Reshaping a nanobody against succinate dehydrogenase assembly factor 3

A tryptophan, the only one in the target sequence, sits beside an arginine on a helix of succinate dehydrogenase assembly factor 3 from Paramecium. Around it lies a largely helical surface of aromatic, aliphatic and charged side chains, the site that our nanobody faces.

The target sequence, which may be one domain of the protein, is: MDQLKGIGMQVFYTILKQHRRKLRPEMRILGDAYVKEEFRQAHQKANQEQYIEFLKRWAIYIEELDKSKQIGRDLTSEEKALLNEDQIDNLAKLKEFSKQQKSE

The starting nanobody is: EVQLVESGGGLVQPGGSLRLSCAASGFKLSNYAMSWVRQAPGKGLEWIGRITEFGNTYYNPSLKSLVTISRDNSKNTLYLQMNSLRAEDTATYYCARDSYGGFGLTVESLDYWGQGTTVTVSS

In silico complex, binder last:
Amino acid sequence: MDQLKGIGMQVFYTILKQHRRKLRPEMRILGDAYVKEEFRQAHQKANQEQYIEFLKRWAIYIEELDKSKQIGRDLTSEEKALLNEDQIDNLAKLKEFSKQQKSE
Amino acid sequence: EVQLVESGGGLVQPGGSLRLSCAASGFKLSNYAMSWVRQAPGKGLEWIGRITEFGNTYYNPSLKSLVTISRDNSKNTLYLQMNSLRAEDTATYYCARDSYGGFGLTVESLDYWGQGTTVTVSS
Repeated sequence: MDQLKGIGMQVFYTILKQHRRKLRPEMRILGDAYVKEEFRQAHQKANQEQYIEFLKRWAIYIEELDKSKQIGRDLTSEEKALLNEDQIDNLAKLKEFSKQQKSE
Repeated sequence: EVQLVESGGGLVQPGGSLRLSCAASGFKLSNYAMSWVRQAPGKGLEWIGRITEFGNTYYNPSLKSLVTISRDNSKNTLYLQMNSLRAEDTATYYCARDSYGGFGLTVESLDYWGQGTTVTVSS
């Protein structure tokens, strides 16, 4: 359990570091707030199996951030508003809309 | 083998309520974030909400007053309670499992989808 919590803390700090490297300041603030809340919930409530699966999913997220072609891009005002807590809930819809409207 | 099976759809009158179920097999529901998504006829996908493995819920703001996501881990079943239904809530409703974390939810992060259950709101 102590080793697992140590790994979890390293994953958490890696996410925050990648947010600084990959995200614009406004997106970074919103993304940091989201990941802090999820890790807080995991540390309060997870059993060992749940925590392992939680960390695997976040590790995949780190890999996807490393691969992102959007490194250094500024978010539009509309995209920033989309990323408050309520706008995070609509990201699947936004992504599907983008696929329907253009080739990118 | 991972499977998600939605049920509980059907015809409901405006103002009515309906509870949809999503039976999961091949994985423990308590280990994953799960989402509900709907698609109205001729429209794109609309994300409804998410429940994390820790019970935290996030909702589409336009639907927040109408829906509640819950789960019963002992039955490995996810639920969507819908109230005060309107004709515009007519859609196929899907449950889906999130395969990776992140503060954004995308369709690419949803690795397994159910077949959908159809809700028709009509007088």

Every structure and binding outcome here is a prediction, with no laboratory measurement behind it. Residues are numbered sequentially along each chain, not by an antibody scheme. Each variant is built from and compared with the parent sequence, meaning the best design so far.

In the starting model, the nanobody's first binding loop, CDR1, meets target Glu49, Gln50 and Glu53. CDR2 lies against target residues from Tyr34 to Arg57, and CDR3 sets aromatic rings near target Met27 and Tyr61.

Leu105Phe, in CDR3, is predicted to leave binding essentially unchanged. The leucine only grazes target Leu91, whereas the phenylalanine rests against target Glu78. The nanobody shifts, bringing its Ala33 onto target Arg57 but giving up some packing against target Met27, Glu49 and Glu53. The gains and losses may cancel, and the parent keeps leucine.

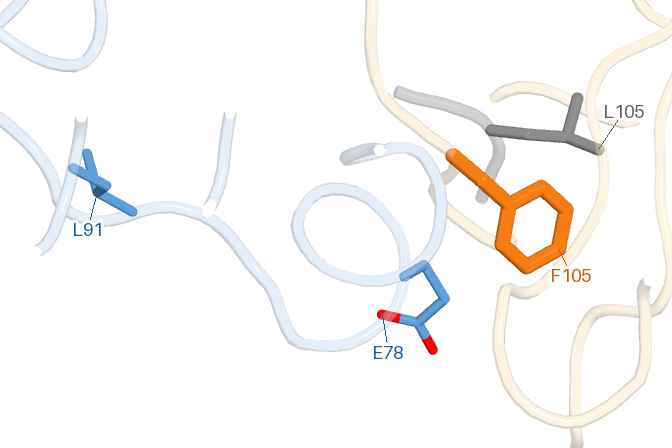
Leu105Phe is shown with the old side chain in gray, the new one in orange, and target Glu78 and Leu91 in blue. These views use one predicted model apiece and draw its polar contacts as dashes; some don't hold up in repeat predictions, and the text doesn't count them.

Engineered into the parent sequence, Glu108Asp roughly preserves modelled binding. Neither side chain at this CDR3 position makes a lasting contact with the target, although the pose moves. Shortening an acid that has no partner seems to matter little, and the replacement is not kept.

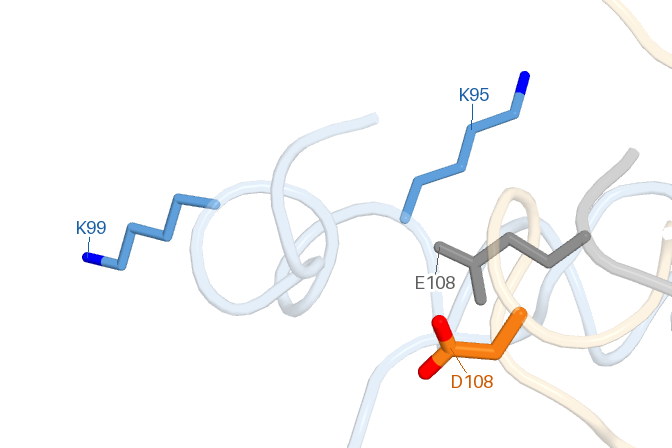
Glu108Asp is shown with target Lys95 and Lys99.

With Gly102Ser in CDR3, the target is expected to find the nanobody a tighter partner. The glycine only brushes target Tyr34, Trp58 and Tyr61, while the serine forms a backbone hydrogen bond to Tyr34. As the pose adjusts, binder Thr52 and Asn56 gain hydrogen bonds to target Glu38 and Glu37 respectively, and binder Arg50 loses its bond to target Tyr34. Serine is less flexible than glycine, so it may help by settling the loop. This variant becomes the parent sequence.

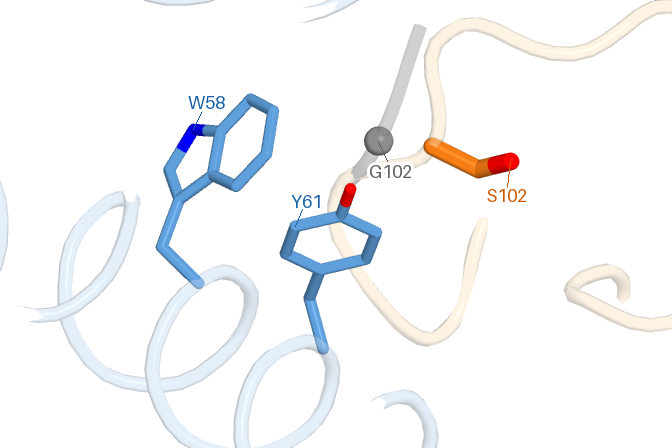
Gly102Ser is shown with target Trp58 and Tyr61.

The computed verdict on Ala33Pro together with Gly101Pro is improved binding. In CDR1, Pro33 packs against target Arg57, which the alanine hardly reaches. In CDR3, Pro101 trades glycine's backbone hydrogen bond with target Arg57 for packing against Arg57, Trp58 and Tyr61. The hydrogen bonds just gained by binder Thr52 and Ser102 disappear. Proline stiffens a loop and offers a compact nonpolar ring that suits aromatic neighbours, which may outweigh those losses. This comparison cannot divide the credit, and both prolines are carried forward.

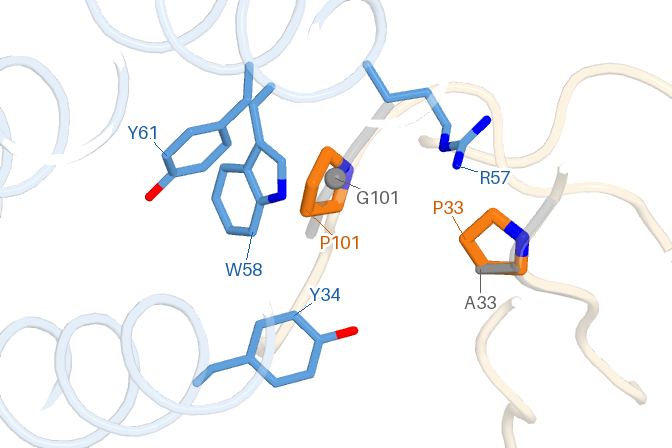
Ala33Pro and Gly101Pro are shown with target Tyr34, Arg57, Trp58 and Tyr61.

Phe103Met weakens predicted binding. The CDR3 phenylalanine spans target Met27, Leu30, Gly31, Tyr34 and Tyr61, but methionine, in a shifted pose, retains only Gly31 and Tyr34. A glycine in a helix leaves room for a broad, flat ring, and a thin, flexible chain probably covers that space less well. Phe103 stays.

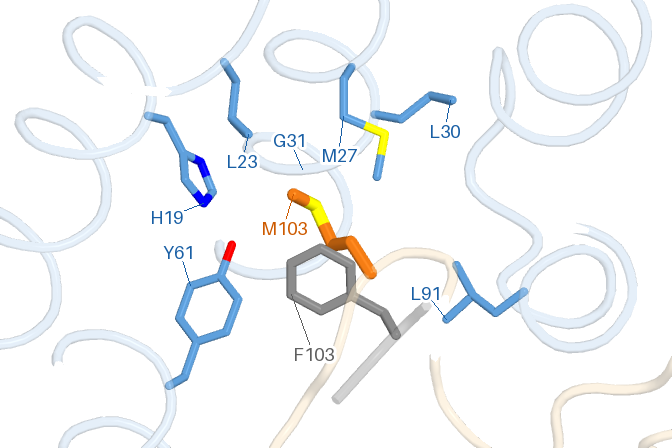
Phe103Met is shown with target residues including Met27, Leu30, Gly31 and Tyr61.

Introduced into the parent sequence, Pro101Ser loosens modelled binding. Serine restores the backbone hydrogen bond with target Arg57 and still lies against Arg57 and Trp58, but it no longer packs with target Tyr61. The recovered bond evidently does not compensate, suggesting that proline's shape or rigidity is worth more here. The proline is retained.

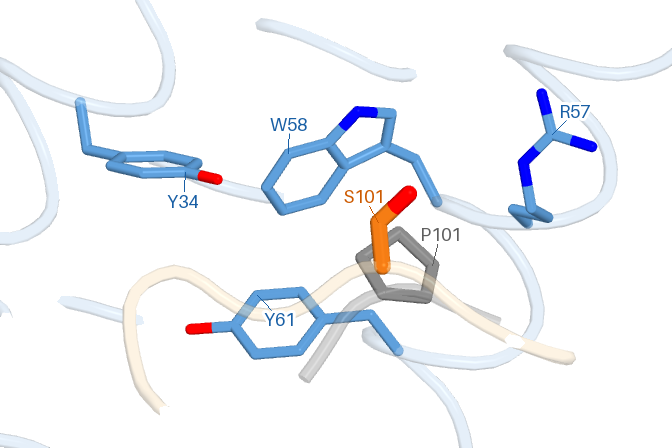
Pro101Ser is shown with target Tyr34, Arg57, Trp58 and Tyr61.

If Tyr58Ile is built into CDR2, the nanobody is predicted to be a looser partner. The tyrosine lies against target Tyr34 and Glu38 and hydrogen bonds to the latter, while isoleucine keeps only the Tyr34 contact. Binder Asn56 also exchanges a bond to target Glu38 for one to Gln41. This spot appears to reward a ring with a polar tip, so the parent keeps tyrosine.

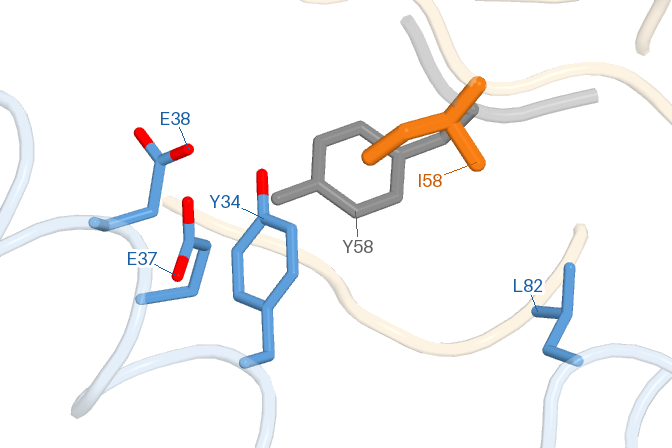
Tyr58Ile is shown with target Tyr34, Glu37, Glu38 and Leu82.

For Ser99Gly in CDR3, the predicted verdict is improved binding. Both residues merely skim target Arg57 and Ile60, and no contact changes elsewhere, so the contacts do not explain the gain. Glycine may permit a backbone conformation that suits the neighbouring residues of the loop. Gly99 joins the parent sequence.

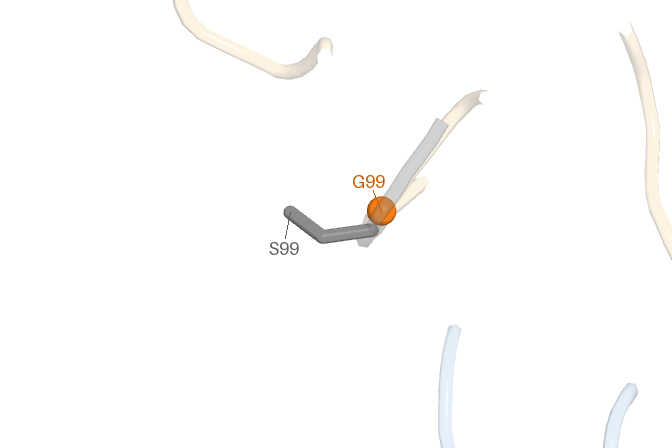
Ser99Gly is shown with no target residue near enough to draw.

Asn31Tyr and Pro33Tyr, made together in CDR1, greatly weaken predicted binding. Tyr31 keeps the asparagine's hydrogen bonds to target Glu49 and Arg57 and extends its packing to target Gln50 and Glu53. Tyr33 leaves target Arg57 for Tyr34 and Glu38. Meanwhile, binder Ser30 and Tyr32 lose their hydrogen bonds to target Gln50 and Glu53, and binder Pro101 comes off target Tyr61. The larger rings seem to make their contacts at the expense of established ones, though neither can be blamed alone. Both are dropped.

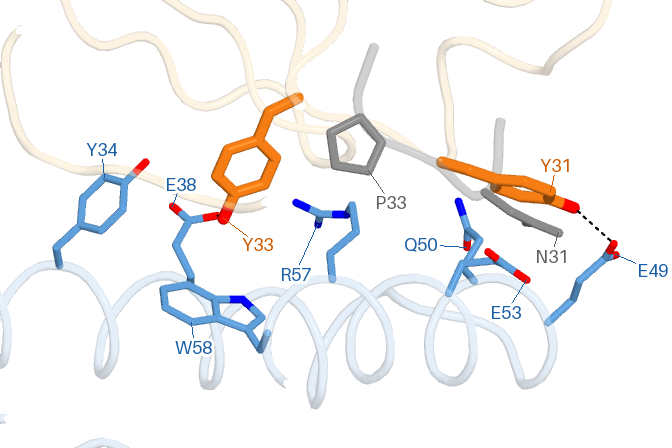
Asn31Tyr and Pro33Tyr are shown with target residues including Tyr34, Glu38, Glu49, Gln50, Glu53 and Arg57.

Placed in the parent sequence, Gly99Pro sharply loosens computed binding. Like glycine, proline has only a glancing contact with target Arg57. The losses appear further along CDR3, where Pro101 stops packing against target Arg57 and Leu105 loses its packing with target Glu78 and its backbone bond to Glu79. Since glycine outperforms both serine and proline, position 99 probably needs backbone freedom or very little bulk. Glycine remains.

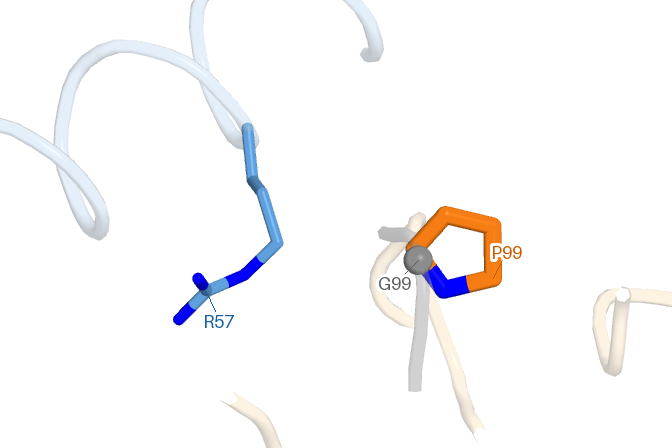
Gly99Pro is shown with target Arg57.

With Tyr100Trp in CDR3, the target is expected to find the nanobody much the same partner. Either ring rests on target Ile60, Tyr61 and Glu64, and binder Leu105 picks up a contact with target Leu82. There seems to be room for a larger aromatic without any clear reward for it, so tyrosine stays.

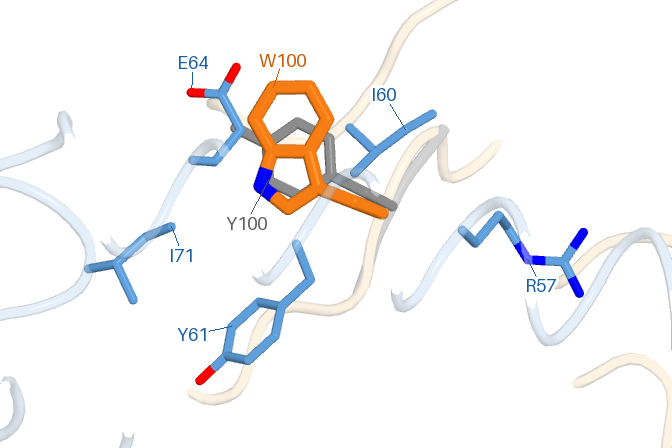
Tyr100Trp is shown with target Arg57, Ile60, Tyr61, Glu64 and Ile71.

The computed verdict on Phe54Lys in CDR2 is much worse binding. The binder's phenylalanine nestles among target Gln41, Ala42, Lys45, Ala46 and the target's own Phe54. The lysine variant cannot be placed reliably, so its contacts are unknown. Putting a positive charge among alanines and an aromatic ring, next to another lysine, is plausibly costly. The parent is unchanged.

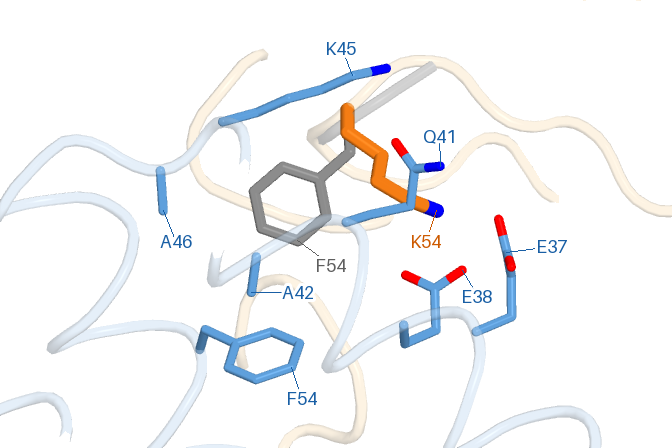
Phe54Lys is laid onto the earlier design's pose, with target residues including Gln41, Ala42, Lys45, Ala46 and Phe54.

Asn31Ser in CDR1, combined with Asn56Tyr in CDR2, weakens modelled binding. Ser31 holds the backbone bond to target Arg57 but loses the hydrogen bond and packing with target Glu49. Tyr56 swaps a hydrogen bond to target Glu38 for packing against Gln41 and Lys45, and binder Leu105 loses its backbone bond to target Glu79. Removing polar partners from these acids may explain the result, but either replacement could be responsible. Both asparagines stay.

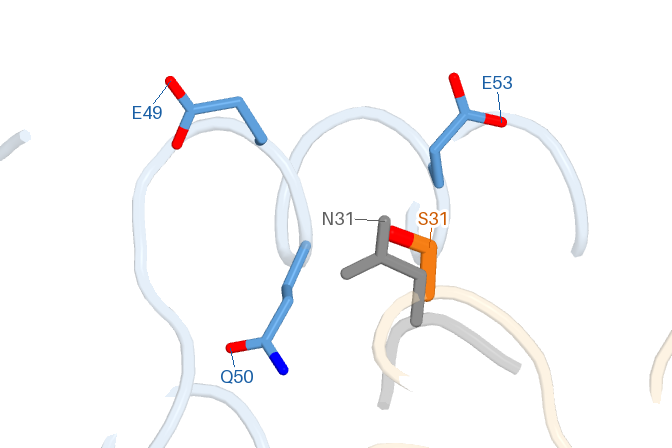
Asn31Ser is shown with target Glu49, Gln50 and Glu53.

Engineered into the parent sequence, Thr106Tyr is predicted to loosen binding. Both side chains at this CDR3 position make only faint contact with target Arg73 and Glu79. However, binder Leu105 loses its backbone bond to Glu79, and Pro61 in the nanobody framework parts from target Leu82. The added bulk may disturb its surroundings without finding a surface of its own. Threonine is kept.

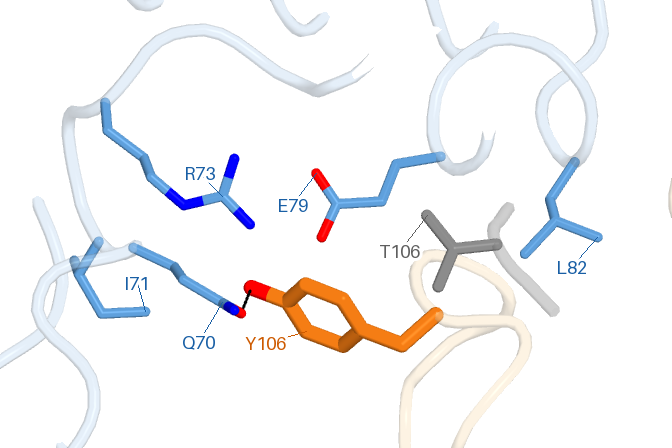
Thr106Tyr is shown with the old binder laid onto the new pose, near target Gln70, Ile71, Arg73, Glu79 and Leu82.

If Pro101Phe and Leu105Pro both enter CDR3, the nanobody is expected to be a far looser partner. Phe101 keeps target Trp58 and Tyr61 and reaches Tyr34 and Leu82, but it leaves Arg57. Pro105 scarcely meets target Glu78, whereas leucine packs with Glu78 and Glu79 and makes a backbone bond to the latter. Binder Tyr100 also trades target Tyr61 for Arg57. A bulky ring and a newly constrained backbone may each distort the loop, and their effects cannot be separated here. Neither is kept.

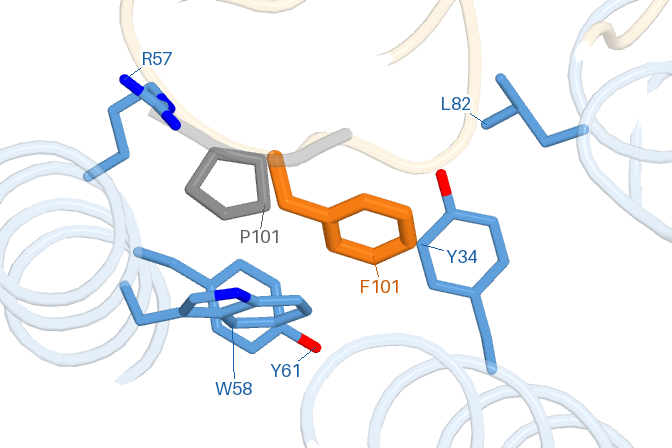
Pro101Phe is shown with target Tyr34, Arg57, Trp58, Tyr61 and Leu82.

Lys28Thr weakens predicted binding. The CDR1 lysine forms a salt bridge with target Glu49, while the short, neutral threonine finds no stable partner. The pose also moves, breaking the contact of binder Pro61 with target Leu82 and the bond of binder Leu105 to target Glu79. The charge pair may help orient the whole nanobody, and lysine stays.

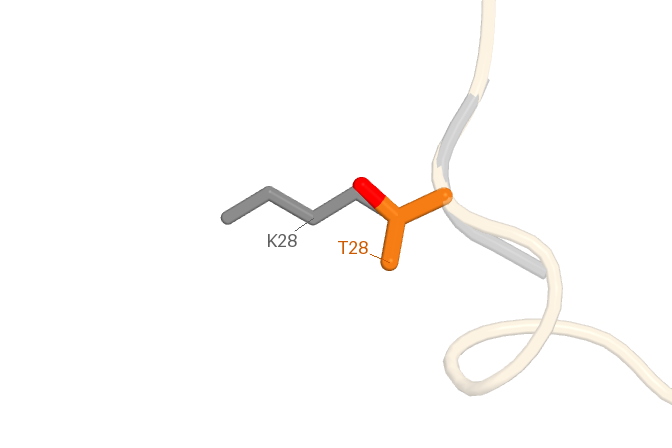
Lys28Thr is shown with the old binder laid onto the new pose and no target residue near enough to draw.

For Pro33Trp, the modelled verdict is much worse binding. Tryptophan gives up proline's contact with target Arg57 and lies against target Glu38 and Trp58 instead. The nanobody shifts, and its Ser30 and Asn31 lose their hydrogen bonds to target Gln50 and Glu49. As in the earlier pair containing Pro33Tyr, a large ring here seems to push CDR1 away from its partners, and this time the replacement stands alone. Proline is retained.

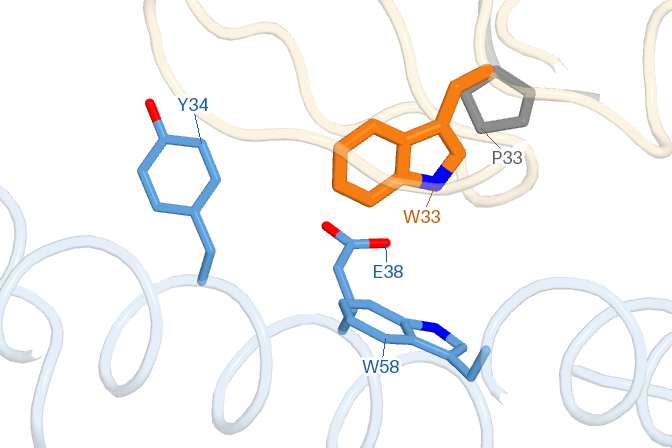
Pro33Trp is shown with the old binder laid onto the new pose, near target Tyr34, Glu38 and Trp58.

Introduced into the parent sequence, Pro101Leu greatly loosens predicted binding. Where proline fits against target Arg57, Trp58 and Tyr61, leucine only grazes target Tyr34. The pose changes, and binder Pro61 and Leu105 lose contacts with target Leu82, Glu78 and Glu79. Taken with the serine and phenylalanine variants, this suggests that being nonpolar is not enough and that proline's compact, fixed shape matters. The parent sequence stands.

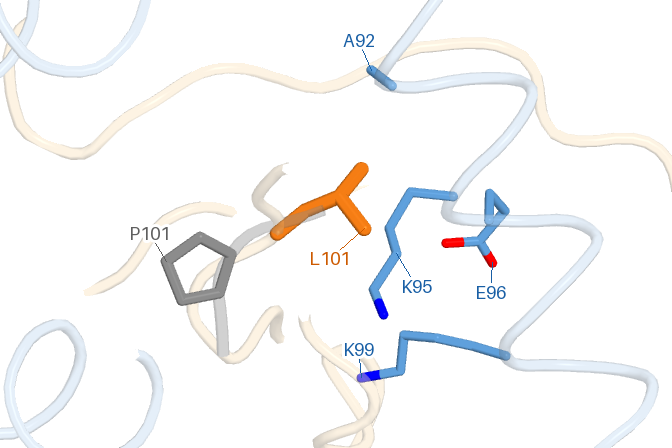
Pro101Leu is shown with the old binder laid onto the new pose, near target Ala92, Lys95, Glu96 and Lys99.

The best design overall carries Ala33Pro, Ser99Gly, Gly101Pro and Gly102Ser. It is predicted to bind far better than the starting nanobody, and its interface is modelled with confidence.

Its sequence is: EVQLVESGGGLVQPGGSLRLSCAASGFKLSNYPMSWVRQAPGKGLEWIGRITEFGNTYYNPSLKSLVTISRDNSKNTLYLQMNSLRAEDTATYYCARDGYPSFGLTVESLDYWGQGTTVTVSS

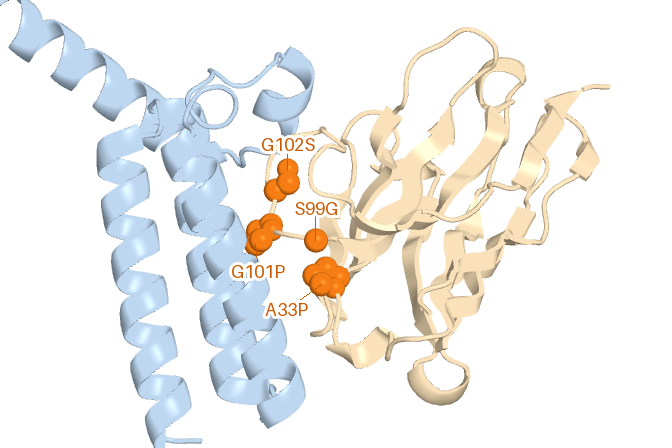
The final complex is shown with the target in pale blue, the nanobody in pale orange, and side chains that differ from the start as orange spheres.

Against this target, the predictions favor aromatic anchors arranged around a compact centre. Binder Phe54 fills the patch around target Ala42 and Ala46, binder Phe103 covers the surface around target Gly31, and binder Tyr58 combines packing against target Tyr34 with a hydrogen bond to Glu38. At binder position 100, tyrosine and tryptophan serve about equally. Near target Arg57 and Trp58, the models prefer small binder residues: proline at 33 and 101, glycine at 99 and serine at 102.

The predictions also favor keeping partners for the target's acids, with binder Lys28 and probably Asn31 facing Glu49, Asn56 facing Glu38, and Leu105 making its backbone bond to Glu79. On the binder, they argue against bulky side chains at 33 and 101, tyrosine at 106, proline at 99, lysine at 54, and aliphatic substitutes for the rings at 58 and 103. A larger side chain that gains contacts of its own is not expected to help if it dislodges those of its neighbours.